Substitutions in a nanobody directed at a BolA-like protein

The target was the BolA-like protein of Eutreptiella gymnastica.

Target sequence: MATTAELIDRMGDENTFKVMFQEKLEAKHVEVANQSGACTGMKLDVLVVSDLFEGKKVIDRQRMVNAVVADQLADGTIHALTIKTKTVEQWEKMQAEKSS

Starting nanobody, numbered sequentially along the chain: QVQLQESGGGLVQAGGSLRLSCAASGSISSNYTIGWYRQAPGKEREFVAGISSGGSTEYADSVKGRFTISRDNAKNTVYLQMNSLKPEDTAVYYCAVSNYDPDIPLDDDAEITFYWGQGTQVTVSS

Co-folded model of the target and the binder:
């Protein structure tokens, strides 16, 4: 039951994080969803699509994403972060399969 | 739901030792990996050490041979023994719990969740 002001704040947070991920990871595509209420820190779900992930293990890609929001993790703004990463090639293959 | 509390930080002279603890509250699967990261002022947070539920350990090259990570699954607690400390080890040290298990292959579609602690300051003076 979020108020209108709370919904606007959540949209702003998602956009702010999208820009951070886009800039720091040179991402072609970013999806950010704030899954939490206004109580105890954020729980964010993110998808980041970037060529920088090419040749990296999944856990190393995940560490790269965590590094972008390290300050928000440190001050408790983000309590939990759920991460999915794809290379641009993986993403484009997935998008091509949807156009059947 | 998962809360992490780091302790054991402080001021120590170069060559000294500290032992960090990370206690997790709440239900944590025995399959969770617990690790330590550190962040010095003006730098990105970097991996230090991790230990899987099966006991597999990983260390950053900069700490290998000096730091030892260990785990007490019954207490949901991980320890980082830091020996031969250097001024460049000065940082805030953060504990993290993750559903990542390095002993189990991850699919490209795997979702990994990290829960982070508040951090404990380690300062190494010359």

All structures and outcomes below were computed, and none was measured in an assay.

The first variant carried histidine in place of Tyr115, in the nanobody's CDR3. The starting design had no reliable pose, so the tyrosine had no assignable contacts. The substitution was predicted to improve binding, and the variant became the incumbent, the best design so far. His115 only grazed target His79, which did not explain the gain.

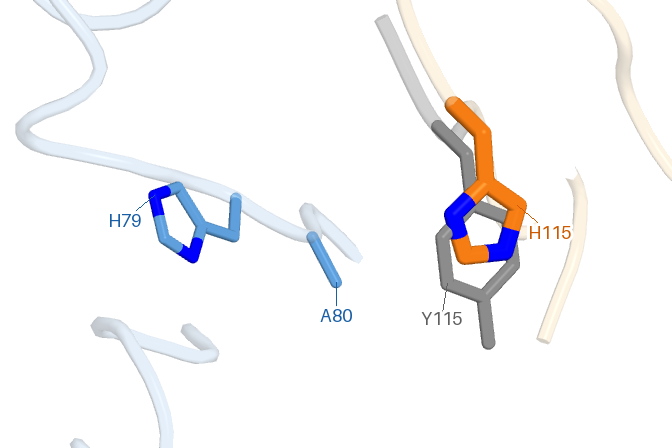
Histidine (orange) in place of Tyr115 (gray), with target His79 and Ala80 (blue). The close-ups each come from a single predicted structure, whose polar contacts are dashed; the description keeps to bonds found in a majority of the models.

Proline was tried in place of CDR3 Glu111, which lay against target Thr82 and Lys84 and formed a salt bridge with the lysine. Computed binding went down, and the incumbent was retained. The variant could not be placed with confidence. Proline removes the charge and restricts the backbone, and either could have hurt beside a target strand.

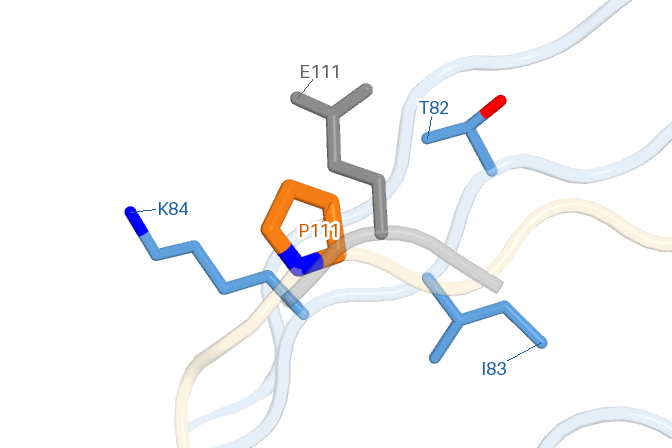
Proline in place of Glu111, with target Thr82, Ile83 and Lys84.

Threonine in place of Leu106 altered a CDR3 side chain that rested on Val58, in a target helix. This was predicted to be harmful and was not kept. No dependable pose emerged, possibly because a hydroxyl group was poorly suited to the nonpolar surface of the valine.

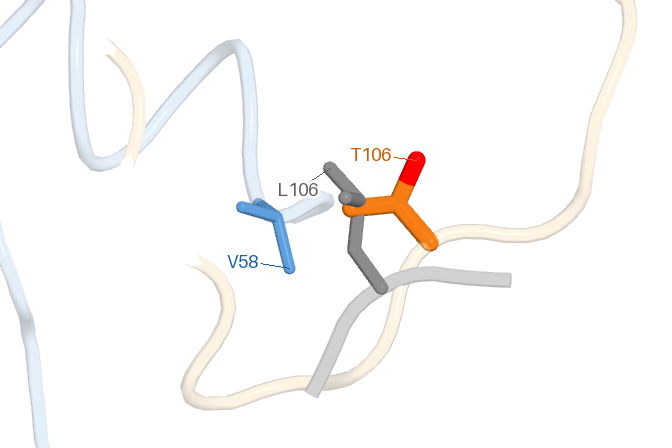
Threonine in place of Leu106, with target Val58.

CDR3 Tyr100 packed against the neighbouring target residue, Ile59. With arginine in its place, predicted binding was reduced, and the tyrosine stayed. The complex was no longer well defined. A flexible, charged side chain probably made a poorer cover for the isoleucine than an aromatic ring.

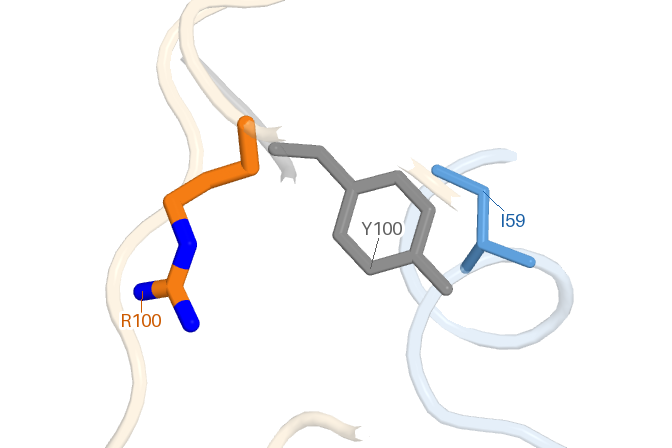
Arginine in place of Tyr100, with target Ile59.

One variant combined lysine in place of Glu58, asparagine in place of Phe114 and tyrosine in place of His115. Glu58, in CDR2, had formed a salt bridge with target Arg63 while lying near the like-charged target Asp60. Phe114 had packed on target Gln62 and Asn66, and His115 had grazed target His79. Computed binding fell sharply, and the set was discarded. No reliable pose remained. The charge reversal, the lost ring at 114 and the return to the starting residue at 115 could each have contributed.

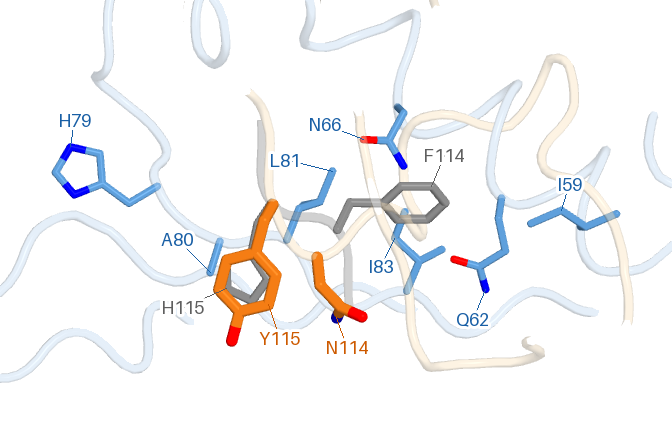
Asparagine in place of Phe114 and tyrosine in place of His115, laid onto the earlier design's pose, with target Ile59, Gln62, Asn66, His79, Ala80, Leu81 and Ile83.

Tryptophan in place of Phe114 enlarged the CDR3 ring that lay on target Gln62 and Asn66. Predicted binding was improved, and this variant became the incumbent. Trp114 kept those contacts, reached target Ile59 and Ile83, hydrogen-bonded to Gln62 and paired its backbone with target Leu81. The indole probably filled the space between helix and strand more fully, while also offering a hydrogen-bond donor. Elsewhere, His115 settled on target Ala80, framework Glu44 lost a salt bridge to target Lys24, and Glu58 was no longer close to target Asp60.

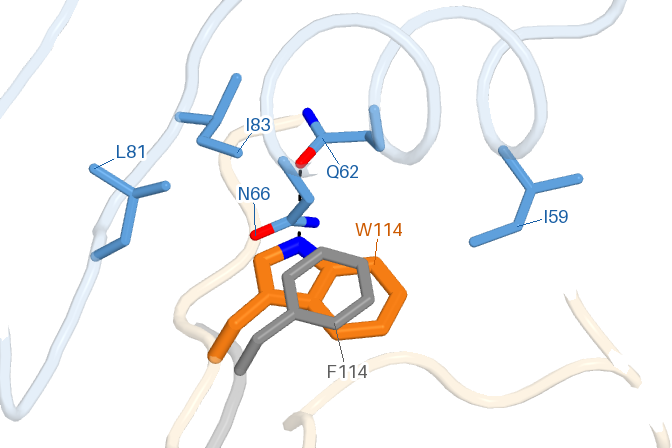
Tryptophan in place of Phe114, with target Ile59, Gln62, Asn66, Leu81 and Ile83.

Isoleucine was then put in place of Glu58, the CDR2 partner of target Arg63. Predicted binding was essentially unchanged, and the incumbent stood. The isoleucine made no persistent contact with the target, suggesting that the salt bridge had contributed little.

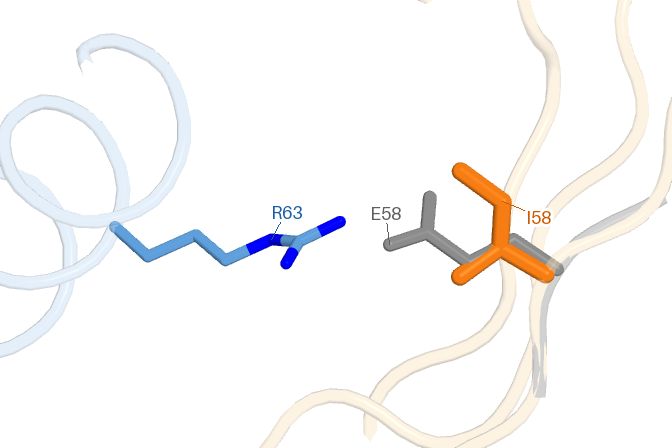
Isoleucine in place of Glu58, with target Arg63.

Glutamine in place of Ile112 changed a CDR3 residue that packed on target Gln62 and shared a backbone hydrogen bond with target Ile83. It was predicted to impair binding severely and was dropped. The variant had no trustworthy pose. Isoleucine is nonpolar and favors an extended backbone, so it may have supported pairing with the target strand better than glutamine could.

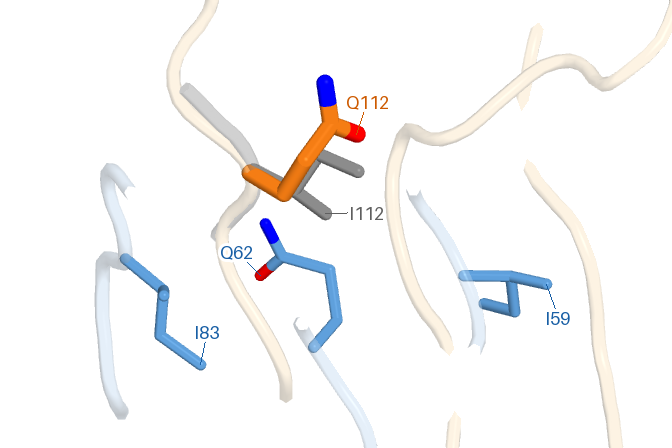
Glutamine in place of Ile112, with target Ile59, Gln62 and Ile83.

Another variant had lysine in place of Asp109, aspartate in place of Glu111 and phenylalanine in place of Ile112. These CDR3 residues had supplied, respectively, a salt bridge to target Lys86, packing on target Thr82, and the contacts with target Gln62 and Ile83. Predicted binding was greatly reduced, and none was kept. The pose became uncertain. Repulsion between the lysines, a shorter reach at 111 and crowding at 112 were all plausible but could not be separated.

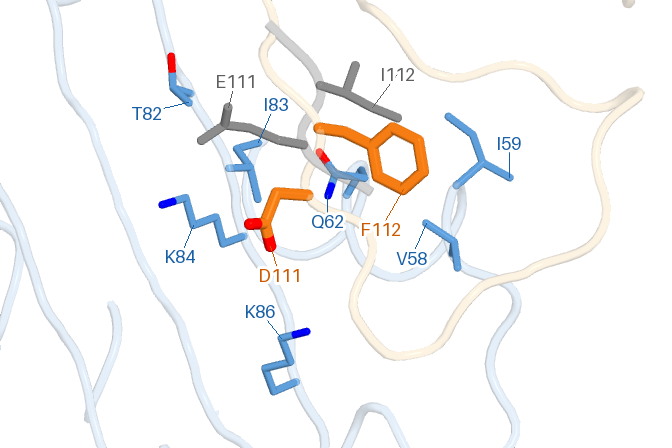
Phenylalanine in place of Ile112 and aspartate in place of Glu111, with target Val58, Ile59, Gln62, Thr82, Ile83, Lys84 and Lys86.

Valine in place of Leu106 shortened a side chain that packed on target Val58. Computed binding went up, making this variant the incumbent. Val106 itself only brushed Val58, but Tyr100 now packed there, Asp109 met target Gln90, and Ala110 formed a backbone hydrogen bond to target Gln62. The smaller residue may have let the loop settle more closely. Threonine, of similar shape, had been unfavorable in an earlier background, hinting that nonpolar character also mattered.

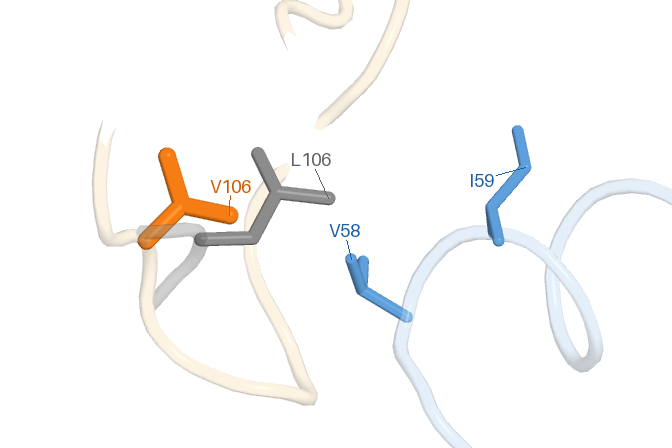
Valine in place of Leu106, with target Val58 and Ile59.

CDR3 Asp108 held target Arg61 through a salt bridge and a backbone hydrogen bond. Tyrosine in its place was predicted to be harmful, and the incumbent was retained. Tyr108 only skimmed target Val58, Arg61, Thr85 and Gln90. Glu111 gained packing on target Lys84, but the contacts that had arrived with Val106 disappeared. In this loop, the ring apparently found too little packing to repay the lost polar interactions.

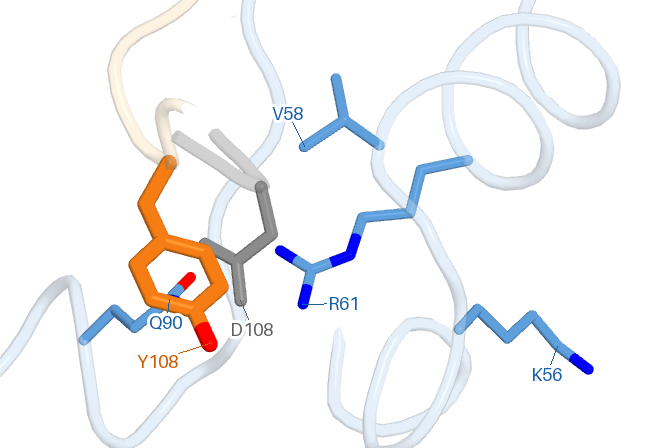
Tyrosine in place of Asp108, with target Lys56, Val58, Arg61 and Gln90.

Leucine was tried in place of Ala110, the CDR3 residue with a backbone hydrogen bond to target Gln62. Computed binding went down, so the alanine stayed. Leu110 made only glancing contact with target Val58, Gln62, Ile83 and Lys84. Val106 gained packing on Val58 and Glu111 on Lys84, but Tyr100 left Val58, Asp109 left target Gln90, and Asp108 lost its salt bridge to target Arg61. The added bulk probably displaced the loop.

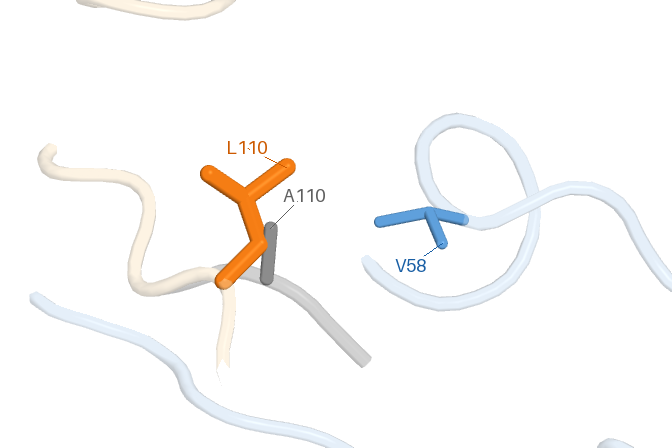
Leucine in place of Ala110, with target Val58.

Methionine in place of Trp114 removed the ring that spanned target Ile59, Gln62, Asn66 and Ile83, at the residue that also paired with target Leu81. Predicted binding dropped steeply, and the variant was set aside. No reliable pose was found. Hydrophobicity alone seemed insufficient here, as methionine lacks both the broad, flat face and the side-chain donor of tryptophan.

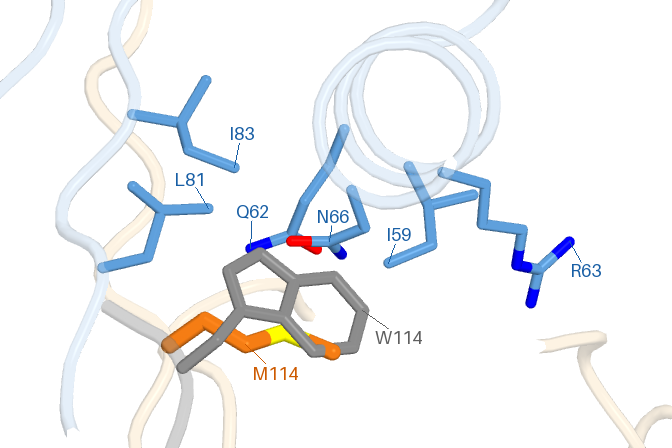
Methionine in place of Trp114, with target Ile59, Gln62, Arg63, Asn66, Leu81 and Ile83.

Tyrosine in place of Asp108 was next combined with glycine in place of Ala110 and histidine in place of Thr113. The original CDR3 residues had bonded to target Arg61, Gln62 and Thr82, respectively. The combination was predicted to improve binding and became the incumbent. Tyr108 packed on target Val58, Gly110 lightly touched target Gln62, Ile83 and Lys84, and His113 both hydrogen-bonded to and packed on Thr82. Ile104 also reached Val58, Asp107 formed a backbone hydrogen bond to target Gln90, and Asp109 packed on target Lys86. Since Tyr108 alone had been unfavorable, its neighbours evidently mattered. Glycine may have freed the loop to seat the ring, but no single substitution could be credited.

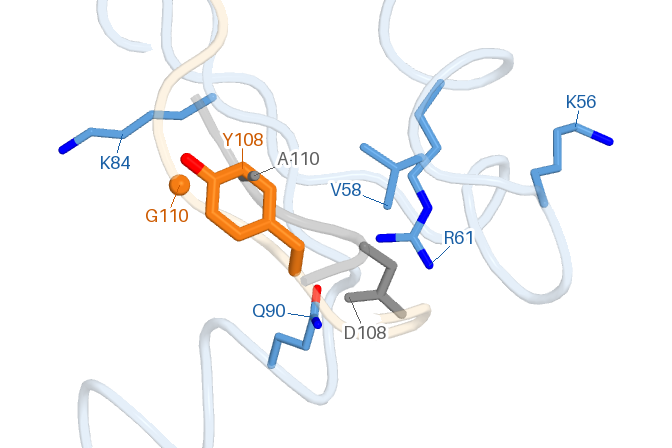
Tyrosine in place of Asp108 and glycine in place of Ala110, with target Lys56, Val58, Arg61, Lys84 and Gln90.

A further variant carried glutamine in place of Asp107, glutamine in place of Gly110 and leucine in place of His113. Asp107 had bonded to target Gln90, Gly110 had grazed target Gln62, Ile83 and Lys84, and His113 had engaged target Thr82. The set was predicted to be very harmful and was not adopted. Gln107 had no lasting contact, Gln110 added none, and Leu113 merely brushed target Leu81 and Thr82. Ile104 left target Val58, Asp109 left Gln90, and framework Gln39 lost a hydrogen bond to target Asp71. Lost polar bonds and bulk at 110 may both have contributed.

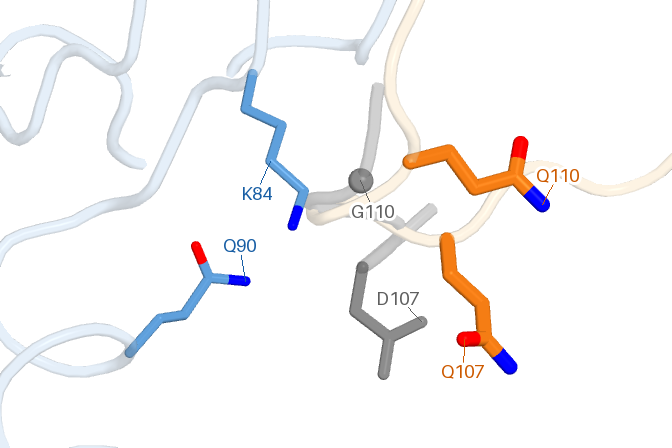
Glutamine in place of both Gly110 and Asp107, with target Lys84 and Gln90.

Valine in place of Ile104, histidine in place of Tyr108 and serine in place of Gly110 were tested together. The first two CDR3 positions had packed on target Val58, while the glycine lay near target Gln62, Ile83 and Lys84. Predicted binding was reduced, leaving the incumbent as it was. His108 still packed on Val58, but Val104 lost steady contact and Ser110 only grazed Ile83 and Lys84. Gln39 lost its bond to target Asp71, Asp107 its bond to target Gln90, and Asp109 its packing on target Lys86. This suggested a shifted fit, with no one substitution identifiable as the cause.

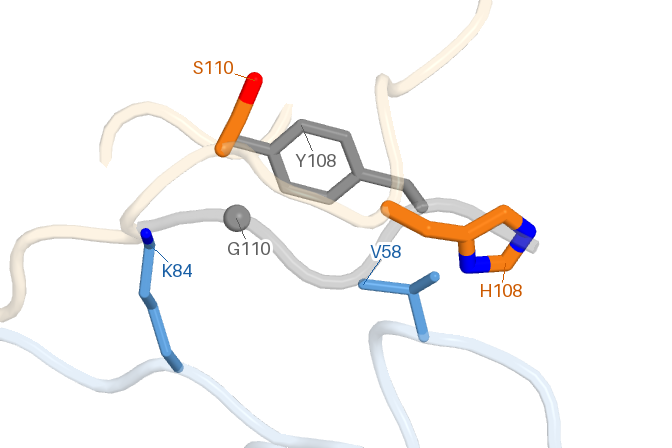
Histidine in place of Tyr108 and serine in place of Gly110, with target Val58 and Lys84.

Leucine in place of Ile104 changed only the branching of a side chain resting on target Val58. It was predicted to be harmless but offered no clear gain, so the incumbent remained. Leu104 did not hold the contact, which implied that packing from this position was dispensable.

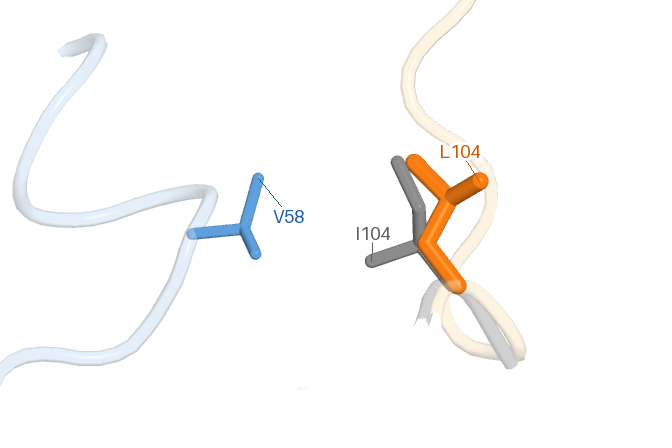
Leucine in place of Ile104, with target Val58.

Tryptophan in place of Tyr100 enlarged the ring lying on target Ile59. This was predicted to impair binding, and the tyrosine was kept. Trp100 packed on both Val58 and Ile59 of the target, so the contacts did not account for the decline.

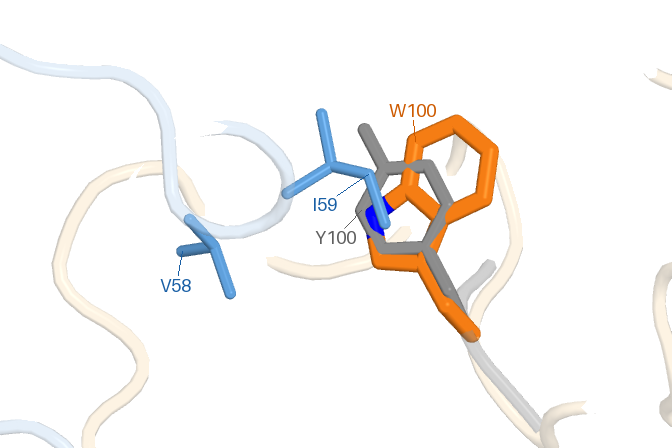
Tryptophan in place of Tyr100, with target Val58 and Ile59.

The best design overall carried Val106, Tyr108, Gly110, His113, Trp114 and His115, all in CDR3. Its predicted binding was far better than that of the starting nanobody, and its interface was modelled with confidence.

Final sequence: QVQLQESGGGLVQAGGSLRLSCAASGSISSNYTIGWYRQAPGKEREFVAGISSGGSTEYADSVKGRFTISRDNAKNTVYLQMNSLKPEDTAVYYCAVSNYDPDIPVDYDGEIHWHWGQGTQVTVSS

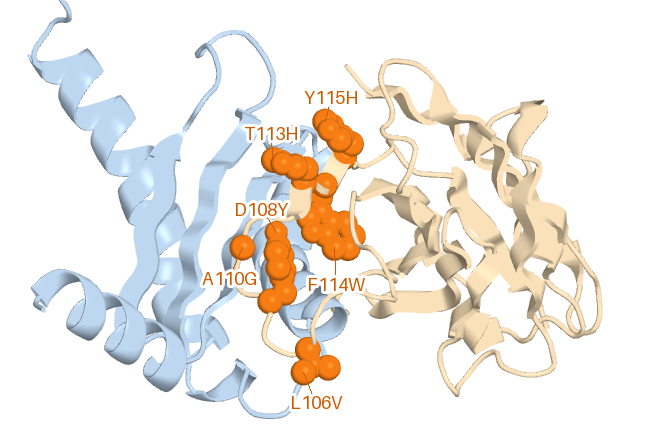
The final complex, with the target in pale blue, the nanobody in pale orange and side chains that differ from the start as orange spheres.

The predictions favored a CDR3 that paired its backbone with target Leu81 and Ile83 while packing against the adjacent helix. That segment was best served by a large aromatic donor, tryptophan, at 114 and by the branched, nonpolar isoleucine at 112, with histidine at 115. Around target Val58 and Ile59, they favored tyrosine at 100 and the small, nonpolar valine at 106. Tyrosine at 108 was favored only in company with glycine at 110 and histidine at 113, the latter bonding to target Thr82. Acidic residues at 109 and 111 suited target Lys86 and Lys84. Framework Tyr37, Gln39, Arg45, Phe47, Tyr94 and Trp116 covered the target surface from Arg63 to Ala74 but were never varied, while positions 58 and 104 each tolerated a substitution that lost their contact. The predictions argued against methionine at 114, glutamine at 112, proline at 111, a bulky residue at 110, a polar one at 106, and either arginine or tryptophan at 100.